Engineer: The target is the ribonuclease P protein component of Candidatus Legionella polyplacis: MYFFGKSRRIFKTKDFELVFRNSERMVVFCFILLFWKNLLGDTSRLGIVLSKRIIKKSCNRNNIKRLIKETFRLITFINNLDIVILVNAKIVGLSNQCVIYILNDVWKKIQKINI

The starting design is a 94-residue minibinder: HRKKIKKLLAEAKKLAAEAEKFLDDNDSPDEEVIIIVKKFLERVYDLFIQYFDLAQEEDDSDDDDDDDDIDDLLDEVYDLLFNVMYNLLTFLKQ

Here is the predicted structure of the unmutated complex.
Amino acid sequence: MYFFGKSRRIFKTKDFELVFRNSERMVVFCFILLFWKNLLGDTSRLGIVLSKRIIKKSCNRNNIKRLIKETFRLITFINNLDIVILVNAKIVGLSNQCVIYILNDVWKKIQKINI
Amino acid sequence: HRKKIKKLLAEAKKLAAEAEKFLDDNDSPDEEVIIIVKKFLERVYDLFIQYFDLAQEEDDSDDDDDDDDIDDLLDEVYDLLFNVMYNLLTFLKQ
Repeated sequence: MYFFGKSRRIFKTKDFELVFRNSERMVVFCFILLFWKNLLGDTSRLGIVLSKRIIKKSCNRNNIKRLIKETFRLITFINNLDIVILVNAKIVGLSNQCVIYILNDVWKKIQKINI
Repeated sequence: HRKKIKKLLAEAKKLAAEAEKFLDDNDSPDEEVIIIVKKFLERVYDLFIQYFDLAQEEDDSDDDDDDDDIDDLLDEVYDLLFNVMYNLLTFLKQ
């Protein structure tokens, strides 16, 4: 039942520009988060941006995306949000358990922000 | 197109150098400094938008010899813009 966008591409250039111009921003470790109220949608949406070359092994990219999606899916937001998460290549040096811990902390902090 | 990506990389390097110097020269976020940092962020957003357009235009056509160089250039742009944005946002948070 979650939350990582249906088959629709959420973050075309136009949508990305709107998020950049209007969003709340948070920096945590290897992540930048941009998020804003999704006034038109019925559910929260998540866009994940990764460096293609520096996270070159497809299994590493897929693993990082999976961790982000799974931790995001477990969190319930009071308001529907559009969230973009930018990931630094340095994340490859972190263990899965460390990444999960950081992501859970990120989502909990966003939960507290009433926008 | 490789030429457009090289141009974007040069702009990202210039922006990163200018933003880094500005942050080194200004220790605290008074009102005037915050306005200038927000202007740097708008420039970062403009370059990120160009990055996304160029990254989405990159397809899997049969130009195998050029794909590694193009991916390396795009990744360098991404890393520069990420780091500049990170530093600017960290400055605003204090």

Where do they meet?

Analyst: The binder's second helix lies against target helix residues T13, F16, E17, F20 and R21. Its third helix covers strand residues including V27, I32, V49 and V87, and reaches the target's K52 and R53. Both touch target R25. All structures and binding outcomes here are computed estimates, and none has been measured.

Engineer: Might the D46I/I49F/F52T/Y78A mutant be expected to bind more poorly?

Analyst: Yes, far poorer binding is expected. The binder loses D46's salt bridge to target R21, F52's packing on target F16, F20 and V49, and Y78's hydrogen bonds to the target backbone. It settles into a different pose, with F49 against target R45. No single mutation can be blamed.

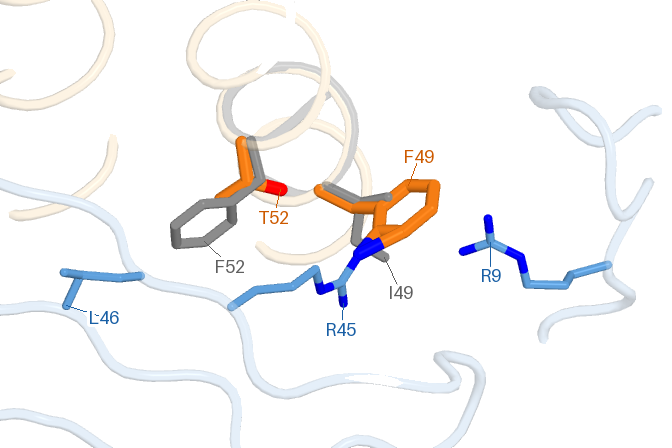
I49F and F52T near target R9, R45 and L46, with the old binder laid onto the new pose, old side chains gray, new ones orange and target residues blue. Here and below, any dashes link polar atoms that lie close in one sampled model; some don't hold up in repeat predictions, and the text doesn't count them.

Engineer: Does the binder attach better after I49L alone?

Analyst: No, it is predicted to attach about as before. Leucine keeps isoleucine's contact with target E17 and adds F20, but this swap between similar hydrophobic side chains brings no evident benefit.

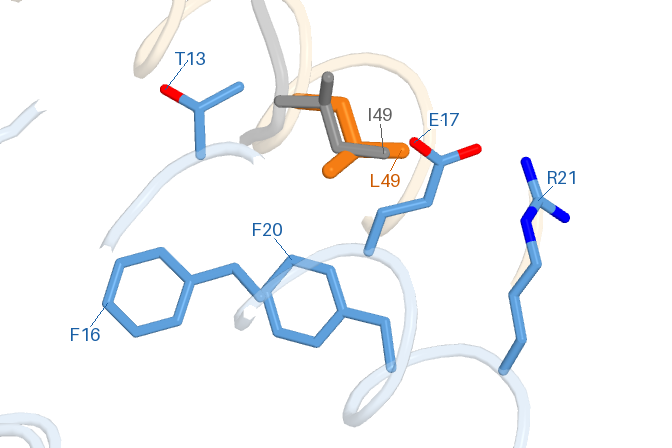
I49L beside target T13, F16, E17, F20 and R21.

Engineer: Following T90I, how does the binder compare with its parent?

Analyst: It should bind comparably. Threonine only grazes target V27, whereas isoleucine rests against it, and binder Q56 gains a hydrogen bond to the backbone of target F11. These additions at the edges seem to count for little.

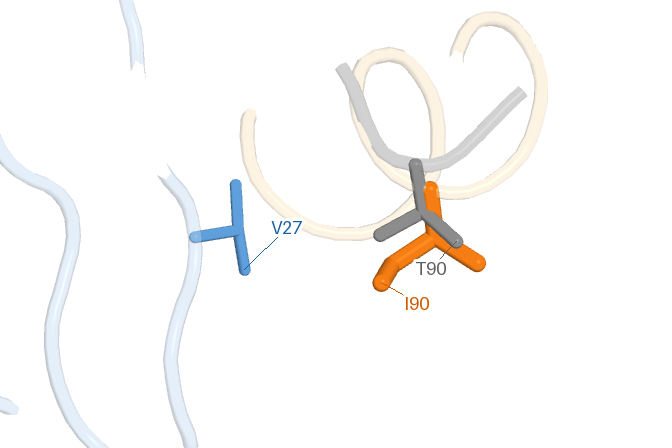
T90I beside target V27.

Engineer: What does F48W/D68E do to affinity?

Analyst: Nothing discernible is predicted. Tryptophan stays on target F20 and also reaches target L86, so there appears to be room for a larger ring. Neither acid at binder position 68 holds a steady contact.

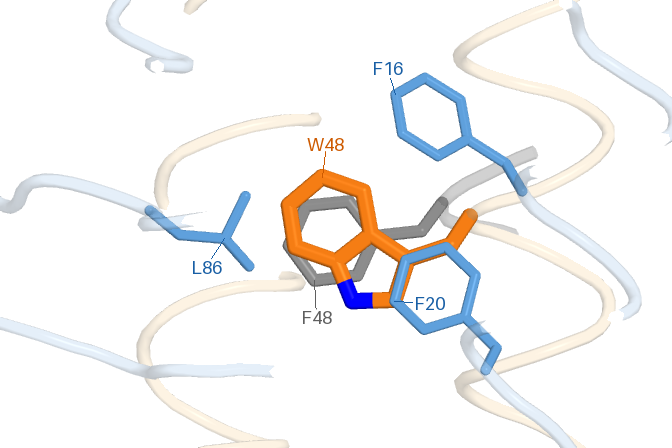
F48W with target F16, F20 and L86.

Engineer: Should we expect weaker binding from Y78T/Y86V?

Analyst: Yes, much weaker in the prediction, which finds no reliable placement for the binder. In the parent, Y78 hydrogen-bonds to the backbone of target V49 and V87. Y86 bonds to the backbone of target F29 and lies on V27, F29 and I32. The short replacements probably cannot span those gaps, though their effects aren't separated here.

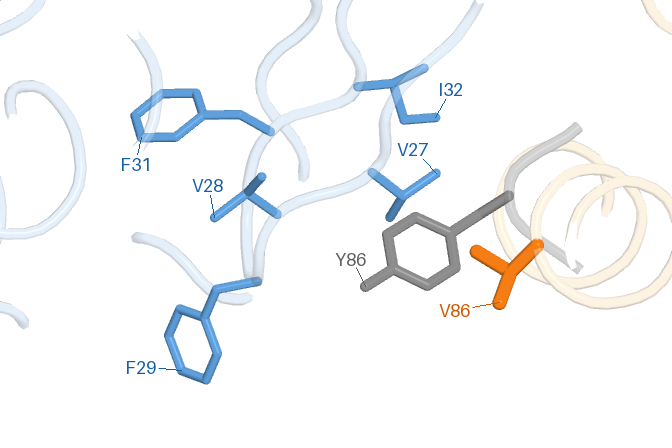
Y86V with target V27, V28, F29, F31 and I32.

Engineer: With Y45M/L89I, does the binder hold on better?

Analyst: Yes, it is predicted to, and this mutant becomes the parent. M45 keeps tyrosine's packing on target F20 and R25 without its hydrogen bond to R25, while I89 contacts target R25 and V27 as leucine did. Binder L41 now meets target R25, and I49 meets target F20 and R21, though the E42 salt bridge and D53 hydrogen bond to the target disappear. Better nonpolar fit may outweigh those losses, but neither mutation can claim the credit alone.

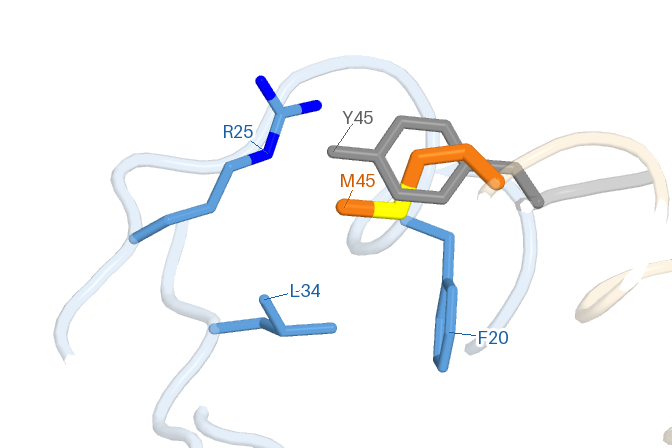
Y45M among target F20, R25 and L34.

Engineer: How does L41Q/M45W/D46Q/F52M compare with that new parent?

Analyst: Its modelled binding is comparable. Q41 nearly lets go of target R25, Q46 loses the salt bridge to target R21, and M52 no longer reaches target V49. Meanwhile, W45 packs against target F20 and L34 and hydrogen-bonds to the F20 backbone, and binder D75 pairs with target R53. Gains and losses may cancel.

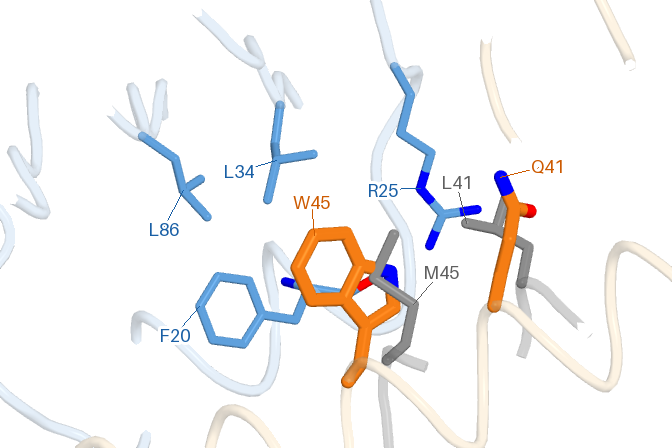
M45W and L41Q near target F20, R25, L34 and L86.

Engineer: How is affinity affected by E42Y/E76Q/Y78L/F82Y?

Analyst: Predicted affinity falls sharply, and no convincing pose emerges. Binder E42 and E76 have little or no target contact in the parent, so suspicion falls on the others. Leucine cannot make Y78's hydrogen bonds, and Y82 would bring a hydroxyl into the largely hydrophobic patch of target F31, I32, L86, V87 and N88.

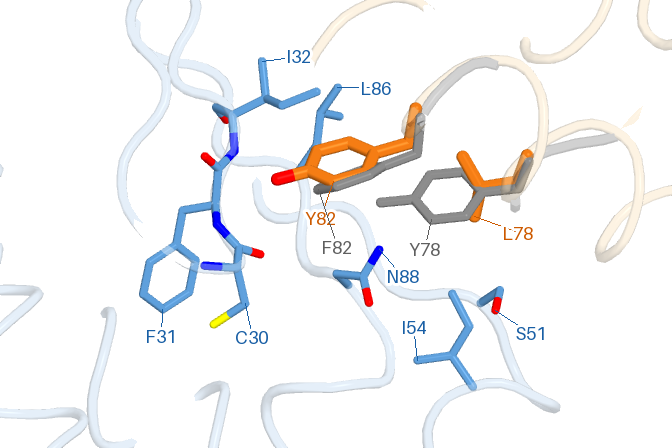
F82Y and Y78L laid onto the parent's pose, near target F31, I32, S51, L86 and N88.

Engineer: Might I49L/K93P bind more poorly?

Analyst: No, binding should be similar. L49 touches the same target residues as isoleucine: E17, F20 and R21. Proline gives up only K93's glancing contact with target M26 and V27, and so near the binder's end it probably has little helix to disrupt.

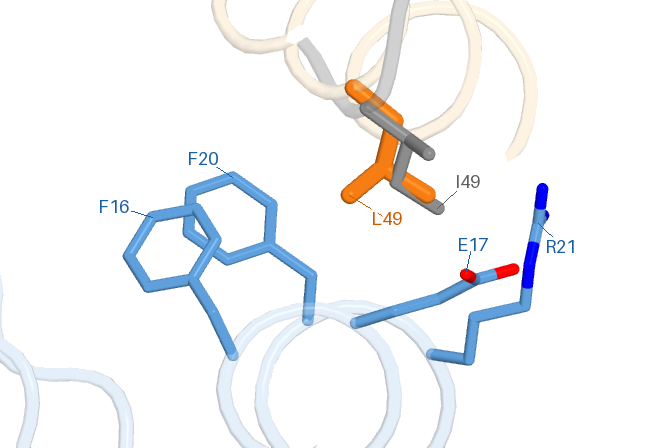
I49L against target F16, E17, F20 and R21.

Engineer: Is attachment any better after F82M/I89L?

Analyst: No, it is predicted to be far worse. M82 keeps most of phenylalanine's neighbors but loses target F31, and binder D75 loses its hydrogen bond to the backbone of target R53. L89 retains target R25 and V27 and adds I32. A flexible methionine may fill the patch less well than a flat ring, but the return to leucine could also contribute.

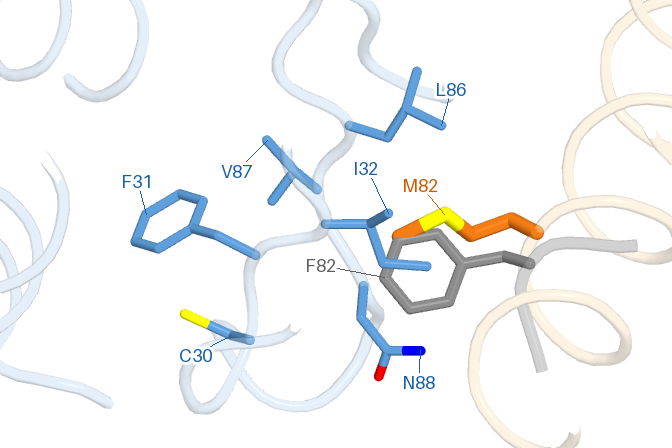
F82M with target C30, F31, I32, L86, V87 and N88.

Engineer: How does Y78S on its own compare with the parent?

Analyst: It is expected to bind far worse. Tyrosine packs on target V49 and S51 and hydrogen-bonds to the V49 and V87 backbone, whereas serine makes no lasting contact. A hydroxyl apparently needs the long ring to deliver it. This fits the poor predictions for the mutants with alanine, threonine or leucine here.

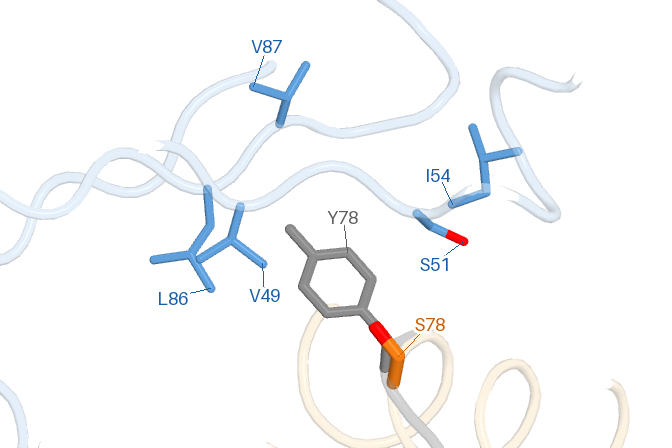
Y78S near target V49, S51, I54, L86 and V87.

Engineer: What is the effect of D71E on affinity?

Analyst: No clear effect is computed. Both acids form a salt bridge with target K52, whose flexible side chain can presumably accommodate either length.

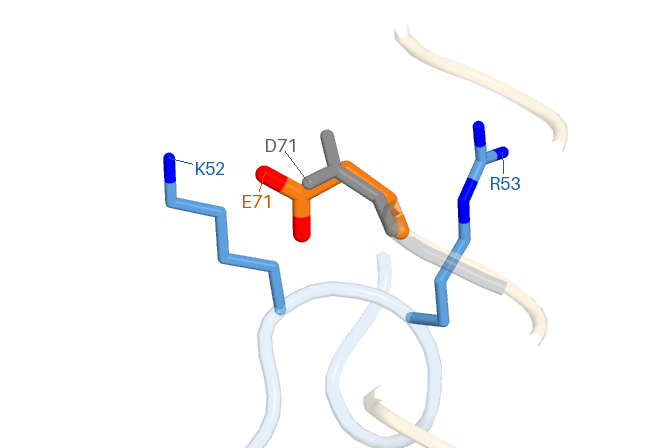
D71E beside target K52 and R53.

Engineer: Would you expect D46N/I49T/F52L/I89V to weaken binding?

Analyst: No, predicted binding is much the same. N46 drops the salt bridge to target R21, and T49 keeps target E17 but loses F20 and R21. The smaller L52 and V89 preserve their predecessors' contacts, and binder Y78 adds packing on target V87. An even total could hide opposing effects.

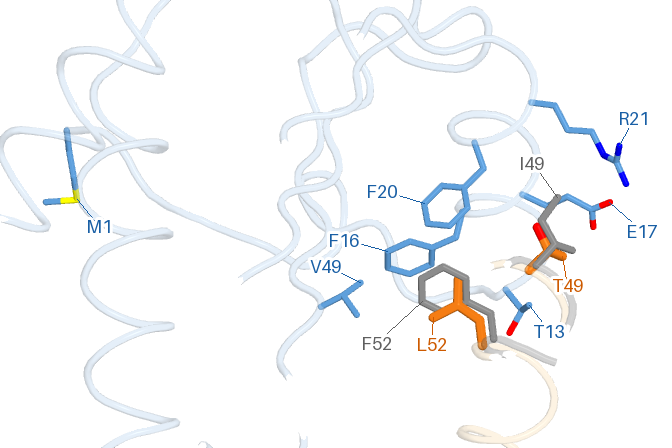
F52L and I49T with target T13, F16, E17, F20, R21 and V49.

Engineer: Does F52L by itself make the binder attach better?

Analyst: Yes, it should attach better, and it becomes the parent. Leucine sits against target F16, F20 and V49 just as phenylalanine does, and binder I89 picks up target M26. The contacts don't really explain the gain, though leucine may fit more easily beside the two target rings. The previous mutant's other changes may have masked this benefit.

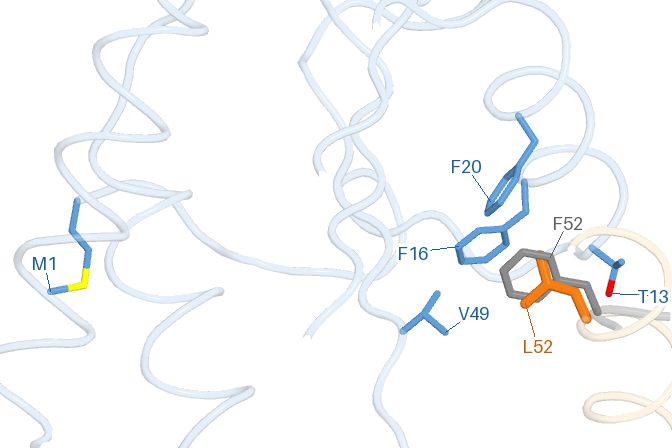
F52L among target M1, T13, F16, F20 and V49.

Engineer: Following K4E/M45F/I49L/K93N, where does the binder stand against that parent?

Analyst: It is predicted to bind better, so all four are carried forward. F45 keeps the packing on target F20 and R25. L49 leaves target R21 and spreads across T13, F16, E17 and F20. N93 hydrogen-bonds to the backbone of target R25, while E4 makes no steady contact. Binder E42 regains its salt bridge to target R21 and adds a backbone hydrogen bond, and F48 reaches target V49. The gain belongs to the set, especially as I49L makes no clear difference in earlier mutants.

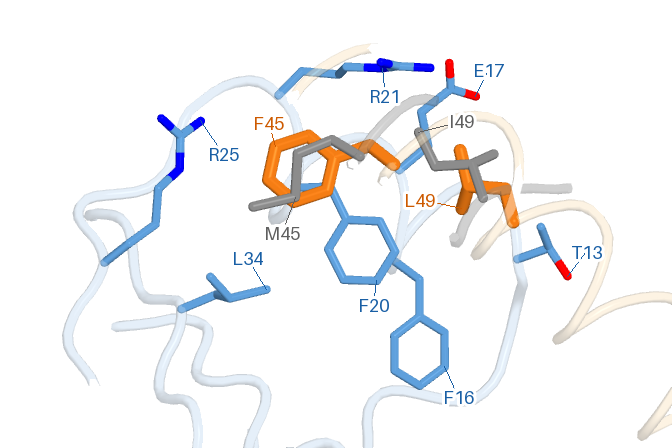
I49L and M45F with target T13, F16, E17, F20, R21, R25 and L34.

Engineer: What happens to affinity with Q56R/D79G?

Analyst: The prediction shows no discernible change. R56 turns a faint touch on target T13 into a hydrogen bond, and G79 gives up a marginal contact with target S51. Exposed hydrogen bonds compete with water, which may limit their value.

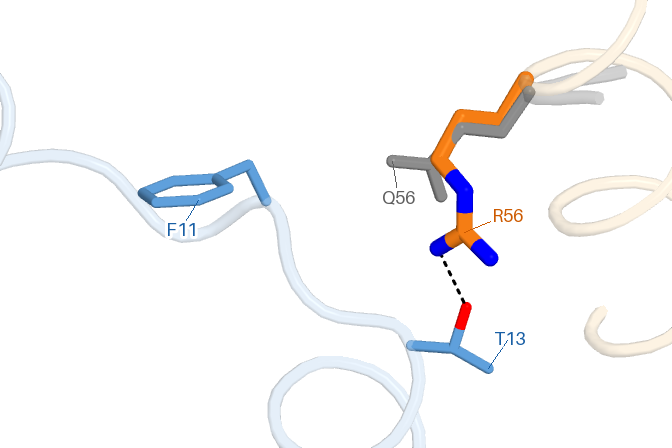
Q56R near target F11 and T13.

Engineer: Might L41N be expected to bind more poorly?

Analyst: Yes, poorer binding is expected. Leucine lies against target R25, probably along its nonpolar stem, and the polar asparagine hardly reaches it. Binder E42 also loses its backbone hydrogen bond to target R21, and F48 and L52 lose target V49, suggesting that L41 helps seat the helix. L41Q loosens the same R25 contact, but its companion mutations may compensate.

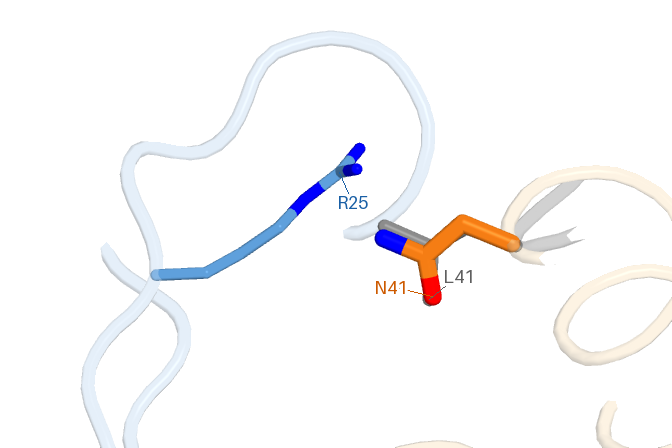
L41N beside target R25.

Engineer: Does the binder attach better after D72S?

Analyst: No, about as before in the model. Serine gains a hydrogen bond to target R53 where aspartate has no stable partner, but removing a negative charge near this basic patch may offset it.

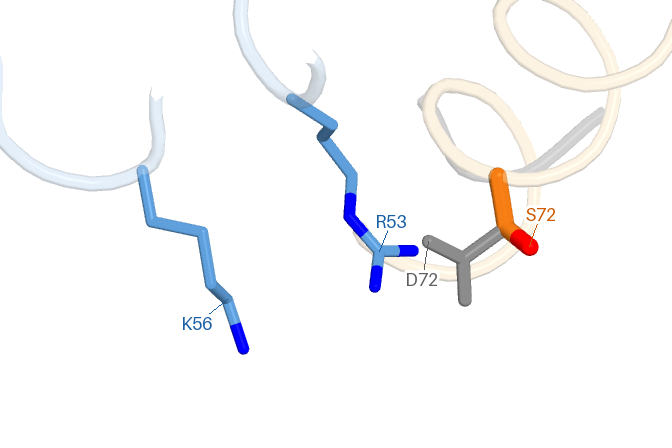
D72S near target R53 and K56.

Engineer: Which design comes out best overall?

Analyst: The current parent, which differs from the start by K4E/Y45F/I49L/F52L/L89I/K93N. It is predicted to bind far better than the start, with a confidently modelled interface: HRKEIKKLLAEAKKLAAEAEKFLDDNDSPDEEVIIIVKKFLERVFDLFLQYLDLAQEEDDSDDDDDDDDIDDLLDEVYDLLFNVMYNLITFLNQ

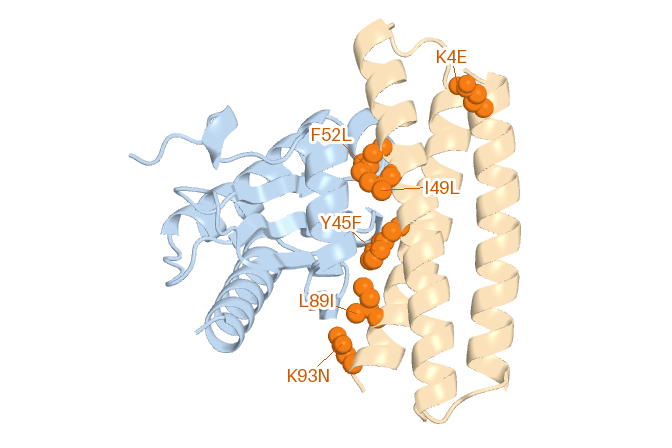
The whole final complex, with the target pale blue, the binder pale orange and side chains that differ from the start as orange spheres.

Engineer: So what does this target want from a binder?

Analyst: On the third helix, the predictions favor tyrosine at binder position 78, long enough to pack on the target and bond to its V49 and V87 backbone. They also favor keeping F82 and Y86 over the hydrophobic patch around target I32, although these are only changed alongside other residues. Binder I89 covers target R25, M26 and V27.

On the second helix, they favor nonpolar side chains around target F16, F20 and R25: leucine at 41 and 52, with F45, F48 and L49 between them. Around this core, binder E42 and D46 pair with target R21, and D59, D68 and D75 with target K52, K56 and R53 respectively, though mutants lacking the D46 bridge can hold level.

Extra contacts at the rim, as at binder positions 56, 72 and 90, bring no clear predicted gain. The changes to avoid are asparagine at 41, mutants that replace F82 or Y86 and, above all, a smaller side chain in place of Y78.